# Editing a nanobody against a Bacillota RNA-binding protein

The target is an RNA-binding protein from Bacillota, possibly a single domain of it, and the binder is a 116-residue nanobody. All structures and binding outcomes here are computed, and none has been measured.

Target sequence: MVGMLAAAKAGHDKDTLYIIIEETDEYVWLTDGKYRPVAKPKKKNKKHIQIWKKENEALKELRQKLEAKESVRDEEIKRTIKLIKSSQVEE

Starting nanobody: QLQLVESGGGLVQAGGSMRLSCAASGTSDYIANGWHRQAPGKQRELVAKIIDDEPRYDDSVKGRFTISRDNTKNTVYLQMNSLKVEDTAVYYCAARYTGPYYSYYWGQGTQVTVSS

Predicted structure:
Amino acid sequence: MVGMLAAAKAGHDKDTLYIIIEETDEYVWLTDGKYRPVAKPKKKNKKHIQIWKKENEALKELRQKLEAKESVRDEEIKRTIKLIKSSQVEE
Amino acid sequence: QLQLVESGGGLVQAGGSMRLSCAASGTSDYIANGWHRQAPGKQRELVAKIIDDEPRYDDSVKGRFTISRDNTKNTVYLQMNSLKVEDTAVYYCAARYTGPYYSYYWGQGTQVTVSS
């Protein structure tokens, strides 16, 4: 699930869009590169997130870096989320 | 400067047990939190990792291997039970950077050989 887009299902951050940067058997760690930067990601149980299957080239590139455990900065994450949001004209 | 000191590898018979240790020292900016392995001619693959006491295991080792940490020593352990010949590989410690960017650092590896 690392490198996938996810939204919180409930809570104060419901529908906020994140990227998964770490995964264990039960939990994921979420970042938006801004309010939840890479250094302070949000831990959530997998039951409490909704995976989004939208793709663009920025997201594919970011996922490849995360899967290869290459260095990734908050700015790359912010940009990727911004591009995803700007491409969502119709749901 | 970050140093990863791996220990505990070697030769063991199938069905046996072995414990690997990896201590991170030289800086507090990394957390030793995982083990990967690479068999000859294969790509490095996850064996186990642990984040905030939450583990992840590769399906091939679930029920046989246990990952744990000693936070005070910044040391990660892998207890390997019921070893099989297919567990033969070089085992690499992984440490996660805790600072403002996503990054991992790797140990030099320790050989584990399981003989039948």
């Amino acid at each position: 699930m690392v490198g996938m887009l996810a939204a919180a299902k409930a809570g104060h951050d419901k529908d906020t869009l994140y990227i998964i940067i770490e995964e264990t058997d039960e939990y994921v760690w979420l970042t938006d590169g801004k309010y939840r930067p890479v250094a302070k990601p949000k831990k959530k149980n997998k039951k409490h997130i909704q995976i989004w299957k939208k793709e663009n080239e920025a997201l594919k590139e970011l996922r490849q870096k995360l899967e290869a455990k290459e260095s990734v900065r908050d700015e790359e994450i912010k940009r990727t989320i911004k591009l995803i949001k700007s491409s969502q004209v119709e749901e | 400067q970050l140093q990863l000191v791996e220990s505990g590898g070697g030769l063991v018979q199938a069905g046996g047990s072995m414990r690997l240790s990896c201590a991170a020292s030289g800086t507090s900016d990394y957390i030793a939190n995982g083990w990967h392995r690479q068999a000859p001619g294969k790509q490095r693959e996850l064996v186990a990792k642990i984040i905030d006491d939450e583990p992840r295991y590769d399906d091939s080792v679930k029920g046989r291997f246990t990952i744990s940490r000693d936070n005070t020593k910044n040391t990660v352990y892998l207890q390997m039970n019921s070893l099989k010949v297919e567990d033969t590989a070089v085992y690499y410690c992984a440490a996660r950077y805790t600072g403002p960017y996503y990054s991992y650092y790797w140990g030099q590896g320790t050989q584990v050989t399981v003989s039948s």

Residues are numbered sequentially along each chain, without an antibody numbering scheme.

The starting design sits over an acidic stretch of the target, Glu22 to Asp25. In the binder's CDR2 loop, Lys49, Glu54 and Arg56 form salt bridges with target Glu22, Lys43 and Glu23, respectively, and Ile51 rests against target Trp29. In CDR3, Arg96 and Tyr104 also meet target Glu22, while Tyr101 and Tyr102 lie against the target segment from Leu66 to Arg73. This design is the current lead at the outset.

## Mutant 1: K49Y

With K49Y, the binder is predicted to hold the target far less tightly. Binder Lys49 pairs with target Glu22 and hydrogen-bonds to the backbone of target Glu23. Tyrosine replaces its flexible, charged chain with a broad ring that may not fit here, although the mutant has no reliable bound structure to confirm this. The edit is dropped.

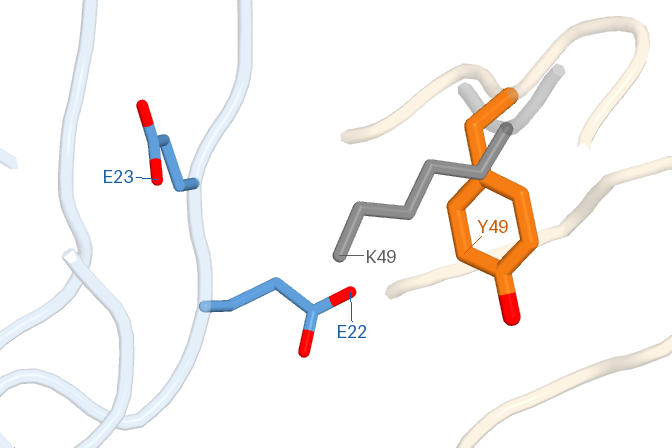
K49Y beside target Glu22 and Glu23, with the old side chain in gray, the new one in orange and target residues in blue. Each close-up shows one of several predicted models, with close polar atoms joined by dashes; only those that persist from model to model count as bonds in the text.

## Mutant 2: R96W/Y102K

The binder bearing R96W/Y102K is expected to stick much worse than the current lead. Binder Arg96 supplies a salt bridge to target Glu22, and binder Tyr102 nestles against target Leu66, Lys69 and Val72. Tryptophan cannot supply that charge, and lysine is a poor substitute for a ring on a largely nonpolar surface. The mutant cannot be placed with confidence, and either edit could be responsible. Neither is kept.

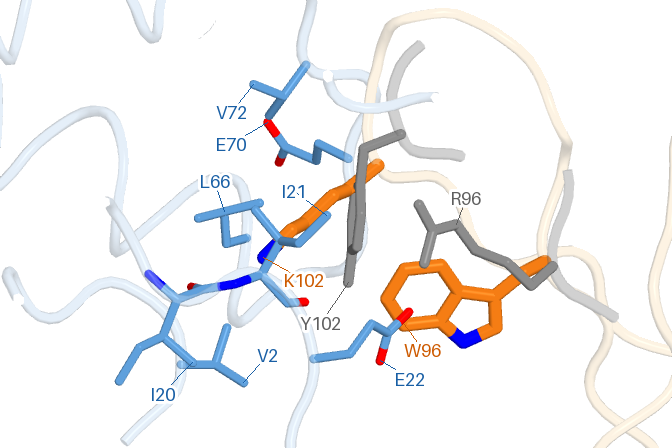
R96W/Y102K laid onto the earlier design's pose, near target Ile21, Glu22, Leu66 and Val72.

## Mutant 3: I51N/Y57R

With I51N/Y57R, predicted binding weakens sharply. Binder Ile51 fits against target Glu22, Thr24 and Trp29, whereas binder Tyr57 only grazes target Asp25. Putting a polar amide in the isoleucine's place is a plausible cost, but the edits come together and the new contacts are uncertain. The current lead stands.

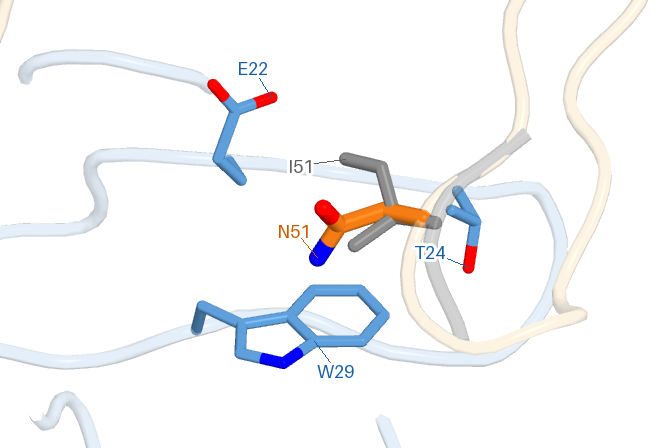
I51N among target Glu22, Thr24 and Trp29.

## Mutant 4: I51K

The I51K mutant, set against the current lead, is modelled as a far weaker binder. Lysine might seem a good partner for target Glu22, yet no dependable complex emerges. Together with mutant 3, this suggests that the surface around target Thr24 and Trp29 prefers a nonpolar side chain, despite the acids nearby. Binder Ile51 stays.

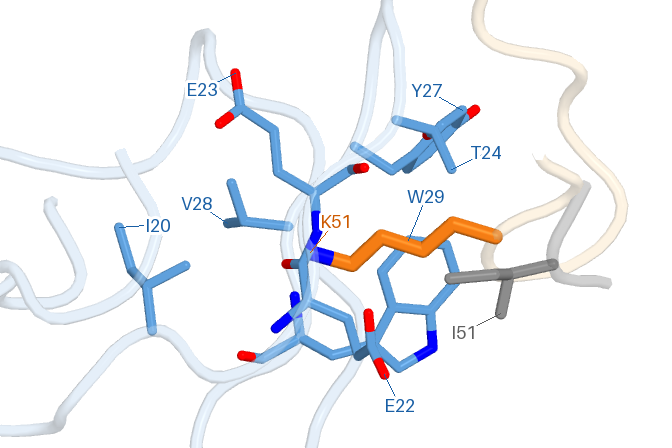
I51K laid onto the earlier design's pose, near target Glu22, Thr24, Tyr27 and Trp29.

## Mutant 5: E54D/P55T

Relative to the current lead, E54D/P55T is predicted to bind better. The binder's shorter Asp54 keeps the salt bridge to target Lys43 and still touches target Thr24 and Tyr27, but no longer sits close to target Glu26. Binder Thr55 retains the proline's main-chain hydrogen bond with target Asp25, and binder Tyr102 now reaches target Ile21.

Reduced repulsion from Glu26 may explain the gain, though Asp54 is not tested alone here. There are losses too: binder positions 52 and 54 let go of target Trp29, and binder Lys49 loses its bond to the target's Glu23 backbone. Both edits enter the current lead.

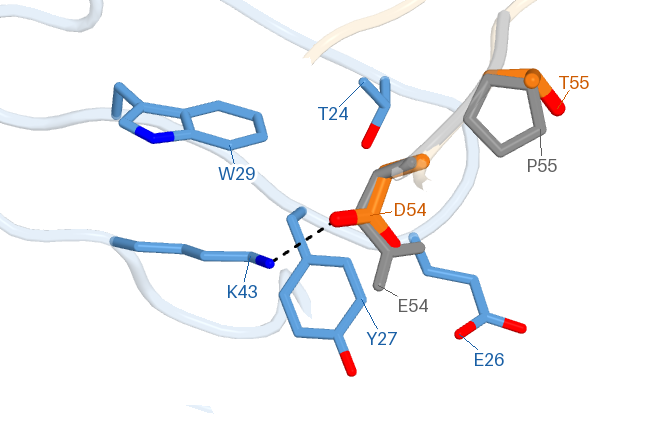
E54D/P55T with target Thr24, Glu26, Tyr27, Trp29 and Lys43.

## Mutant 6: K49N

With K49N, the binder is predicted to grip the target more tightly. Binder Lys49 bridges to target Glu22 but also lies near the like charge of target Lys69. Neutral Asn49 has neither interaction and hydrogen-bonds to the backbone of target Glu23. Elsewhere, binder Arg96 gains a bond to the backbone of target Val38, and binder Arg56 is no longer near target Lys46.

The positive charge at position 49 thus seems dispensable, so the tyrosine in mutant 1 more likely suffers from its bulk or shape. The current lead becomes K49N/E54D/P55T.

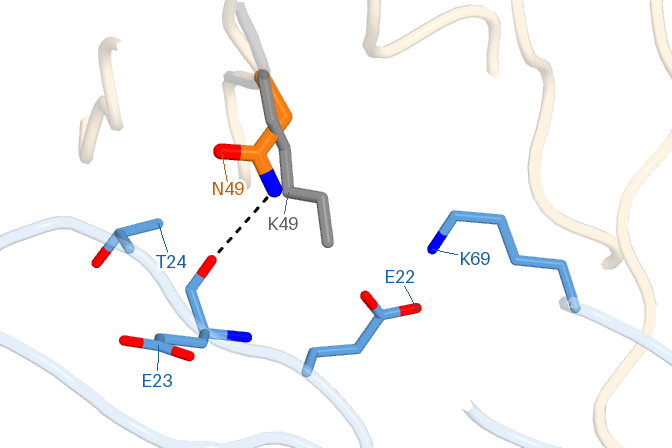
K49N with target Glu22, Glu23, Thr24 and Lys69.

## Mutant 7: P100S/Y102R

The binder bearing P100S/Y102R is expected to stick far worse than the current lead. Binder position 100 only skims the target with either residue. Binder Arg102 leaves the tyrosine's place against target Leu66, Lys69 and Val72 and forms a salt bridge with target Glu22, plus a bond to the target's Val38 backbone. Binder Arg96 loses those same interactions, so the new arginine appears to displace an existing partner while vacating a useful site. Both edits are discarded.

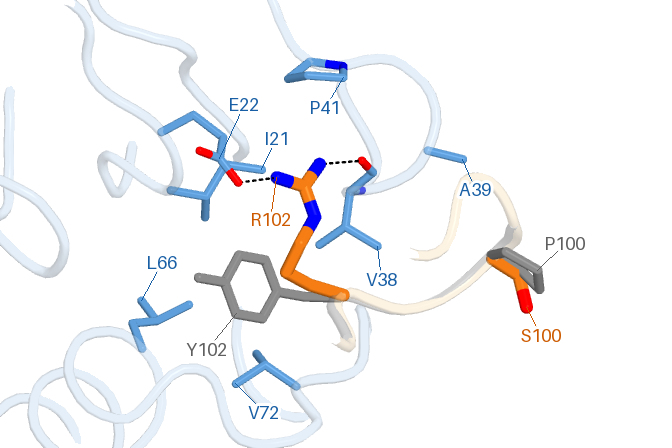
P100S/Y102R near target Ile21, Glu22, Val38, Leu66 and Val72.

## Mutant 8: Y101I/Y104L

With Y101I/Y104L, computed binding falls steeply. Binder Ile101 still leans on target Arg73. Binder Leu104 keeps contact with target Lys69, but it is shorter than tyrosine, lacks a hydroxyl and loses target Glu22 altogether. Binder Tyr102 also loses its bond to the target's Leu66 backbone and its contact with Lys69. A new hydrogen bond from binder Ser103 to target Ser71 apparently cannot compensate, and the current lead is unchanged.

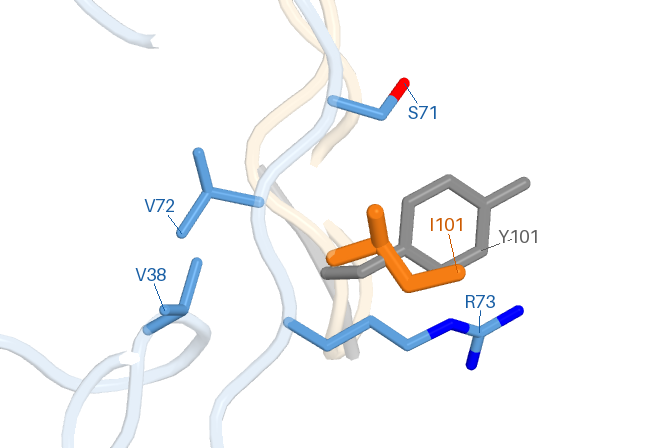
Y101I with target Val38, Ser71, Val72 and Arg73.

## Mutant 9: R56E/Y102M

The R56E/Y102M mutant is modelled as a much weaker binder than the current lead. Binder Arg56 lies along target Glu23, Thr24 and Asp25, where a glutamate would probably be repelled. Methionine at binder position 102 is nonpolar but lacks tyrosine's ring and hydroxyl. No trustworthy bound arrangement results, and the two effects cannot be separated. Neither edit goes forward.

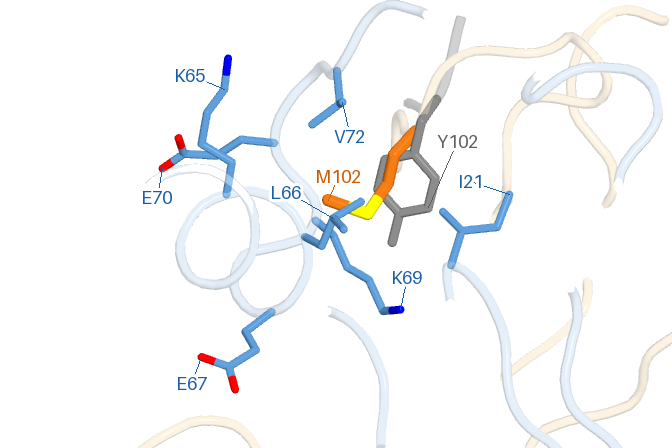
Y102M laid onto the earlier design's pose, near target Ile21, Leu66, Lys69 and Val72.

## Mutant 10: T98K/Y104L

Relative to the current lead, T98K/Y104L is predicted to bind far worse. Binder position 98 merely brushes target Ala39, before and after. As in mutant 8, binder Leu104 gives up target Glu22, and binder Tyr102 loses its bond to the target's Leu66 backbone. The repetition points toward Y104L, although that edit is never tried alone. The pair is set aside.

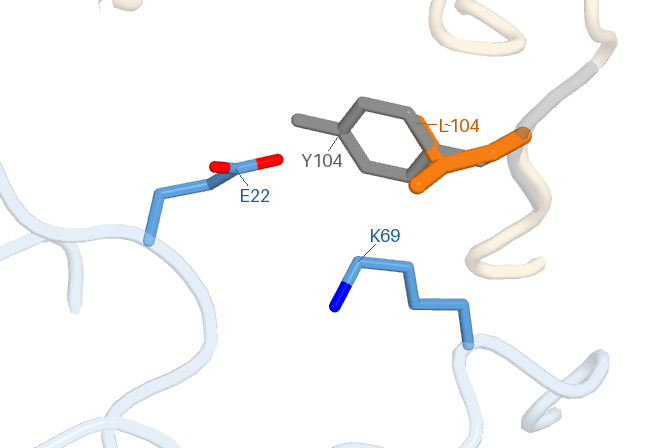
Y104L with target Glu22 and Lys69.

## Mutant 11: G99L/Y104R

With G99L/Y104R, the binder is expected to hold the target much less tightly. Binder Leu99 makes fuller contact with target Ala39 than glycine does. Binder Arg104 forms a salt bridge with target Glu22 but loses the ring's close fit against Glu22 and Lys69. Meanwhile, binder Arg96 loses its links to target Glu22 and Val38. As in mutant 7, an added arginine seems to compete for an acid that is already paired. The current lead remains.

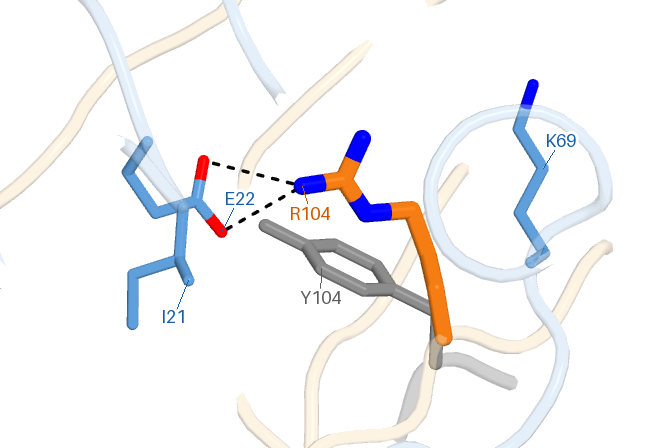
Y104R with target Ile21, Glu22 and Lys69.

## Mutant 12: R96I/P100I

The binder bearing R96I/P100I is predicted to stick worse than the current lead. Binder Ile96 touches target Glu22 but cannot reproduce arginine's salt bridge or its bond to the target's Val38 backbone. Binder Ile100 stays at the margin. Binder Tyr102 picks up target Glu22 and Val38 while losing target Lys69 and the Leu66 hydrogen bond, a shift that may partly cushion the loss. The edits are not retained.

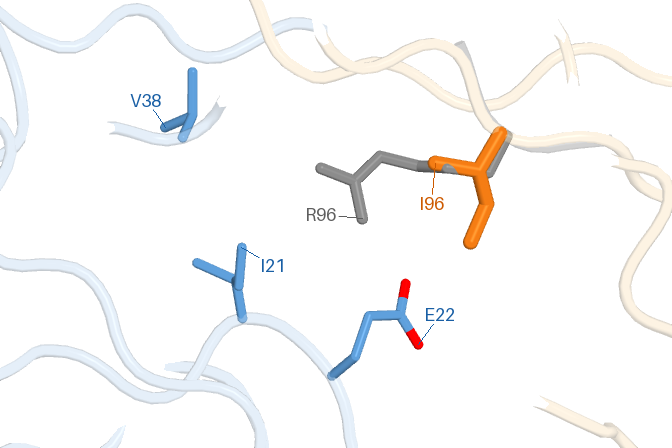
R96I with target Ile21, Glu22 and Val38.

## Mutant 13: R56D/Y101G

With R56D/Y101G, modelled binding weakens greatly. Aspartate reverses the charge that pairs with target Glu23, and glycine removes the ring resting on target Arg73. Either could hurt, and the mutant's placement is too uncertain to show new contacts. Both edits are dropped.

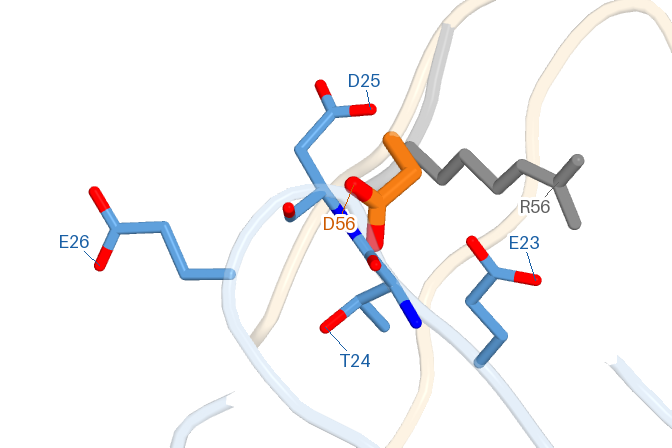
R56D laid onto the earlier design's pose, beside target Glu23, Thr24, Asp25 and Glu26.

## Mutant 14: R56D

The R56D mutant, set against the current lead, is computed to be a far weaker binder. This edit alone is enough to leave no convincing complex, so mutant 13 says little about binder Tyr101. The likely cause is that a short acid facing target Glu23 and Asp25 turns attraction into repulsion. Binder Arg56 stays.

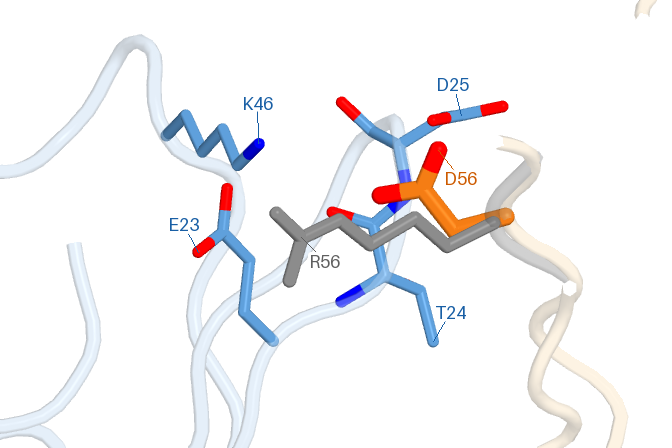
R56D laid onto the earlier design's pose, beside target Glu23, Thr24, Asp25 and Lys46.

## Mutant 15: T55P

Relative to the current lead, T55P is predicted to bind about the same. The hydrogen bond to target Asp25 runs between backbones and survives with either residue. Binder Asp52 regains contact with target Trp29, to no clear benefit. Because this reversal makes so little difference, E54D is the likelier source of the gain in mutant 5. The current lead keeps Thr55.

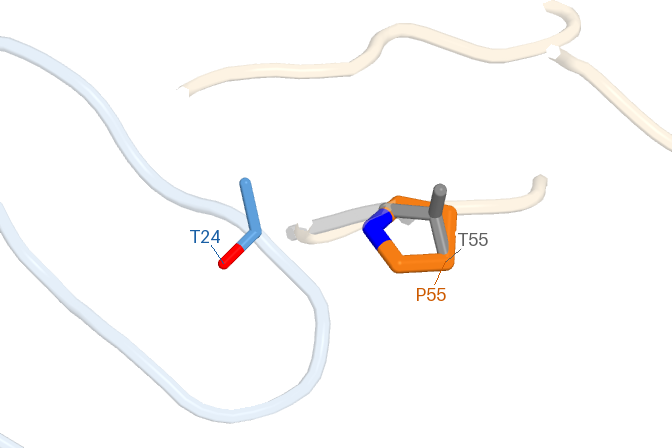
T55P beside target Thr24.

## Mutant 16: R56F/Y102H

With R56F/Y102H, the binder is expected to attach far less tightly. Phenylalanine cannot form the salt bridge to target Glu23. Histidine is smaller and more polar than tyrosine, and may cover target Ile21, Leu66 and Val72 poorly. The bound geometry is unresolved and neither edit is isolated, so both explanations remain tentative. Neither edit is kept.

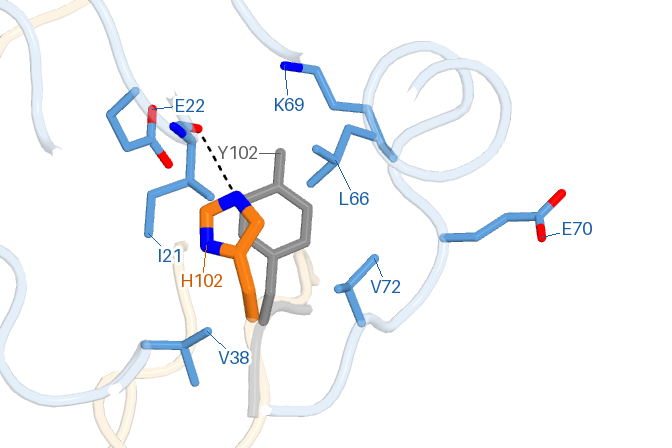
Y102H near target Ile21, Glu22, Leu66, Lys69 and Val72.

## The final design

The best design overall is mutant 6, carrying K49N/E54D/P55T. It is predicted to bind far better than the start, with moderate confidence in the modelled interface.

Final nanobody: QLQLVESGGGLVQAGGSMRLSCAASGTSDYIANGWHRQAPGKQRELVANIIDDDTRYDDSVKGRFTISRDNTKNTVYLQMNSLKVEDTAVYYCAARYTGPYYSYYWGQGTQVTVSS

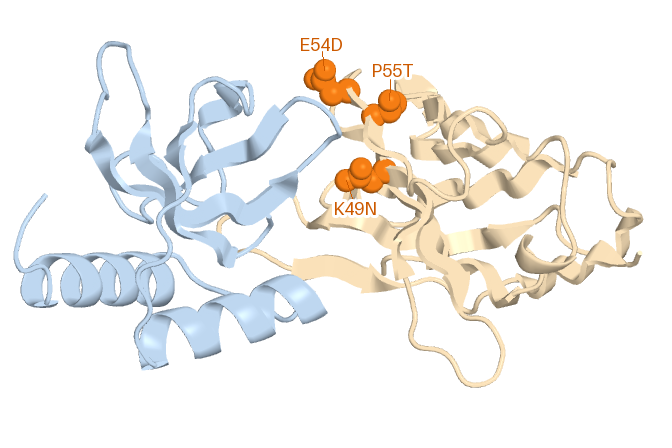
The final complex, with the target in pale blue, the binder in pale orange and the K49N/E54D/P55T side chains as orange spheres.

## What this target wants from a binder

In CDR2, the predictions favor matching each side chain to its immediate neighbors. Binder position 56 suits arginine, paired with target Glu23, while position 51 suits nonpolar isoleucine against target Thr24 and Trp29. Binder position 49 does best with compact, neutral asparagine bonded to the target backbone. At binder position 54, a short acid appears to reach target Lys43 while avoiding Glu26, and position 55 accepts threonine or proline.

In CDR3, they favor keeping binder Arg96 paired with target Glu22, binder Tyr102 against target Ile21, Leu66, Lys69 and Val72, and binder Tyr104 spanning target Glu22 and Lys69. These preferences are less certain because they rest on paired edits.

The predictions argue against an acid at binder position 56, lysine at 51, a bulky ring at 49, and trading Tyr102 or Tyr104 for an arginine that competes with Arg96. Although this face of the target is acidic, no mutant that introduces a new lysine or arginine improves predicted binding.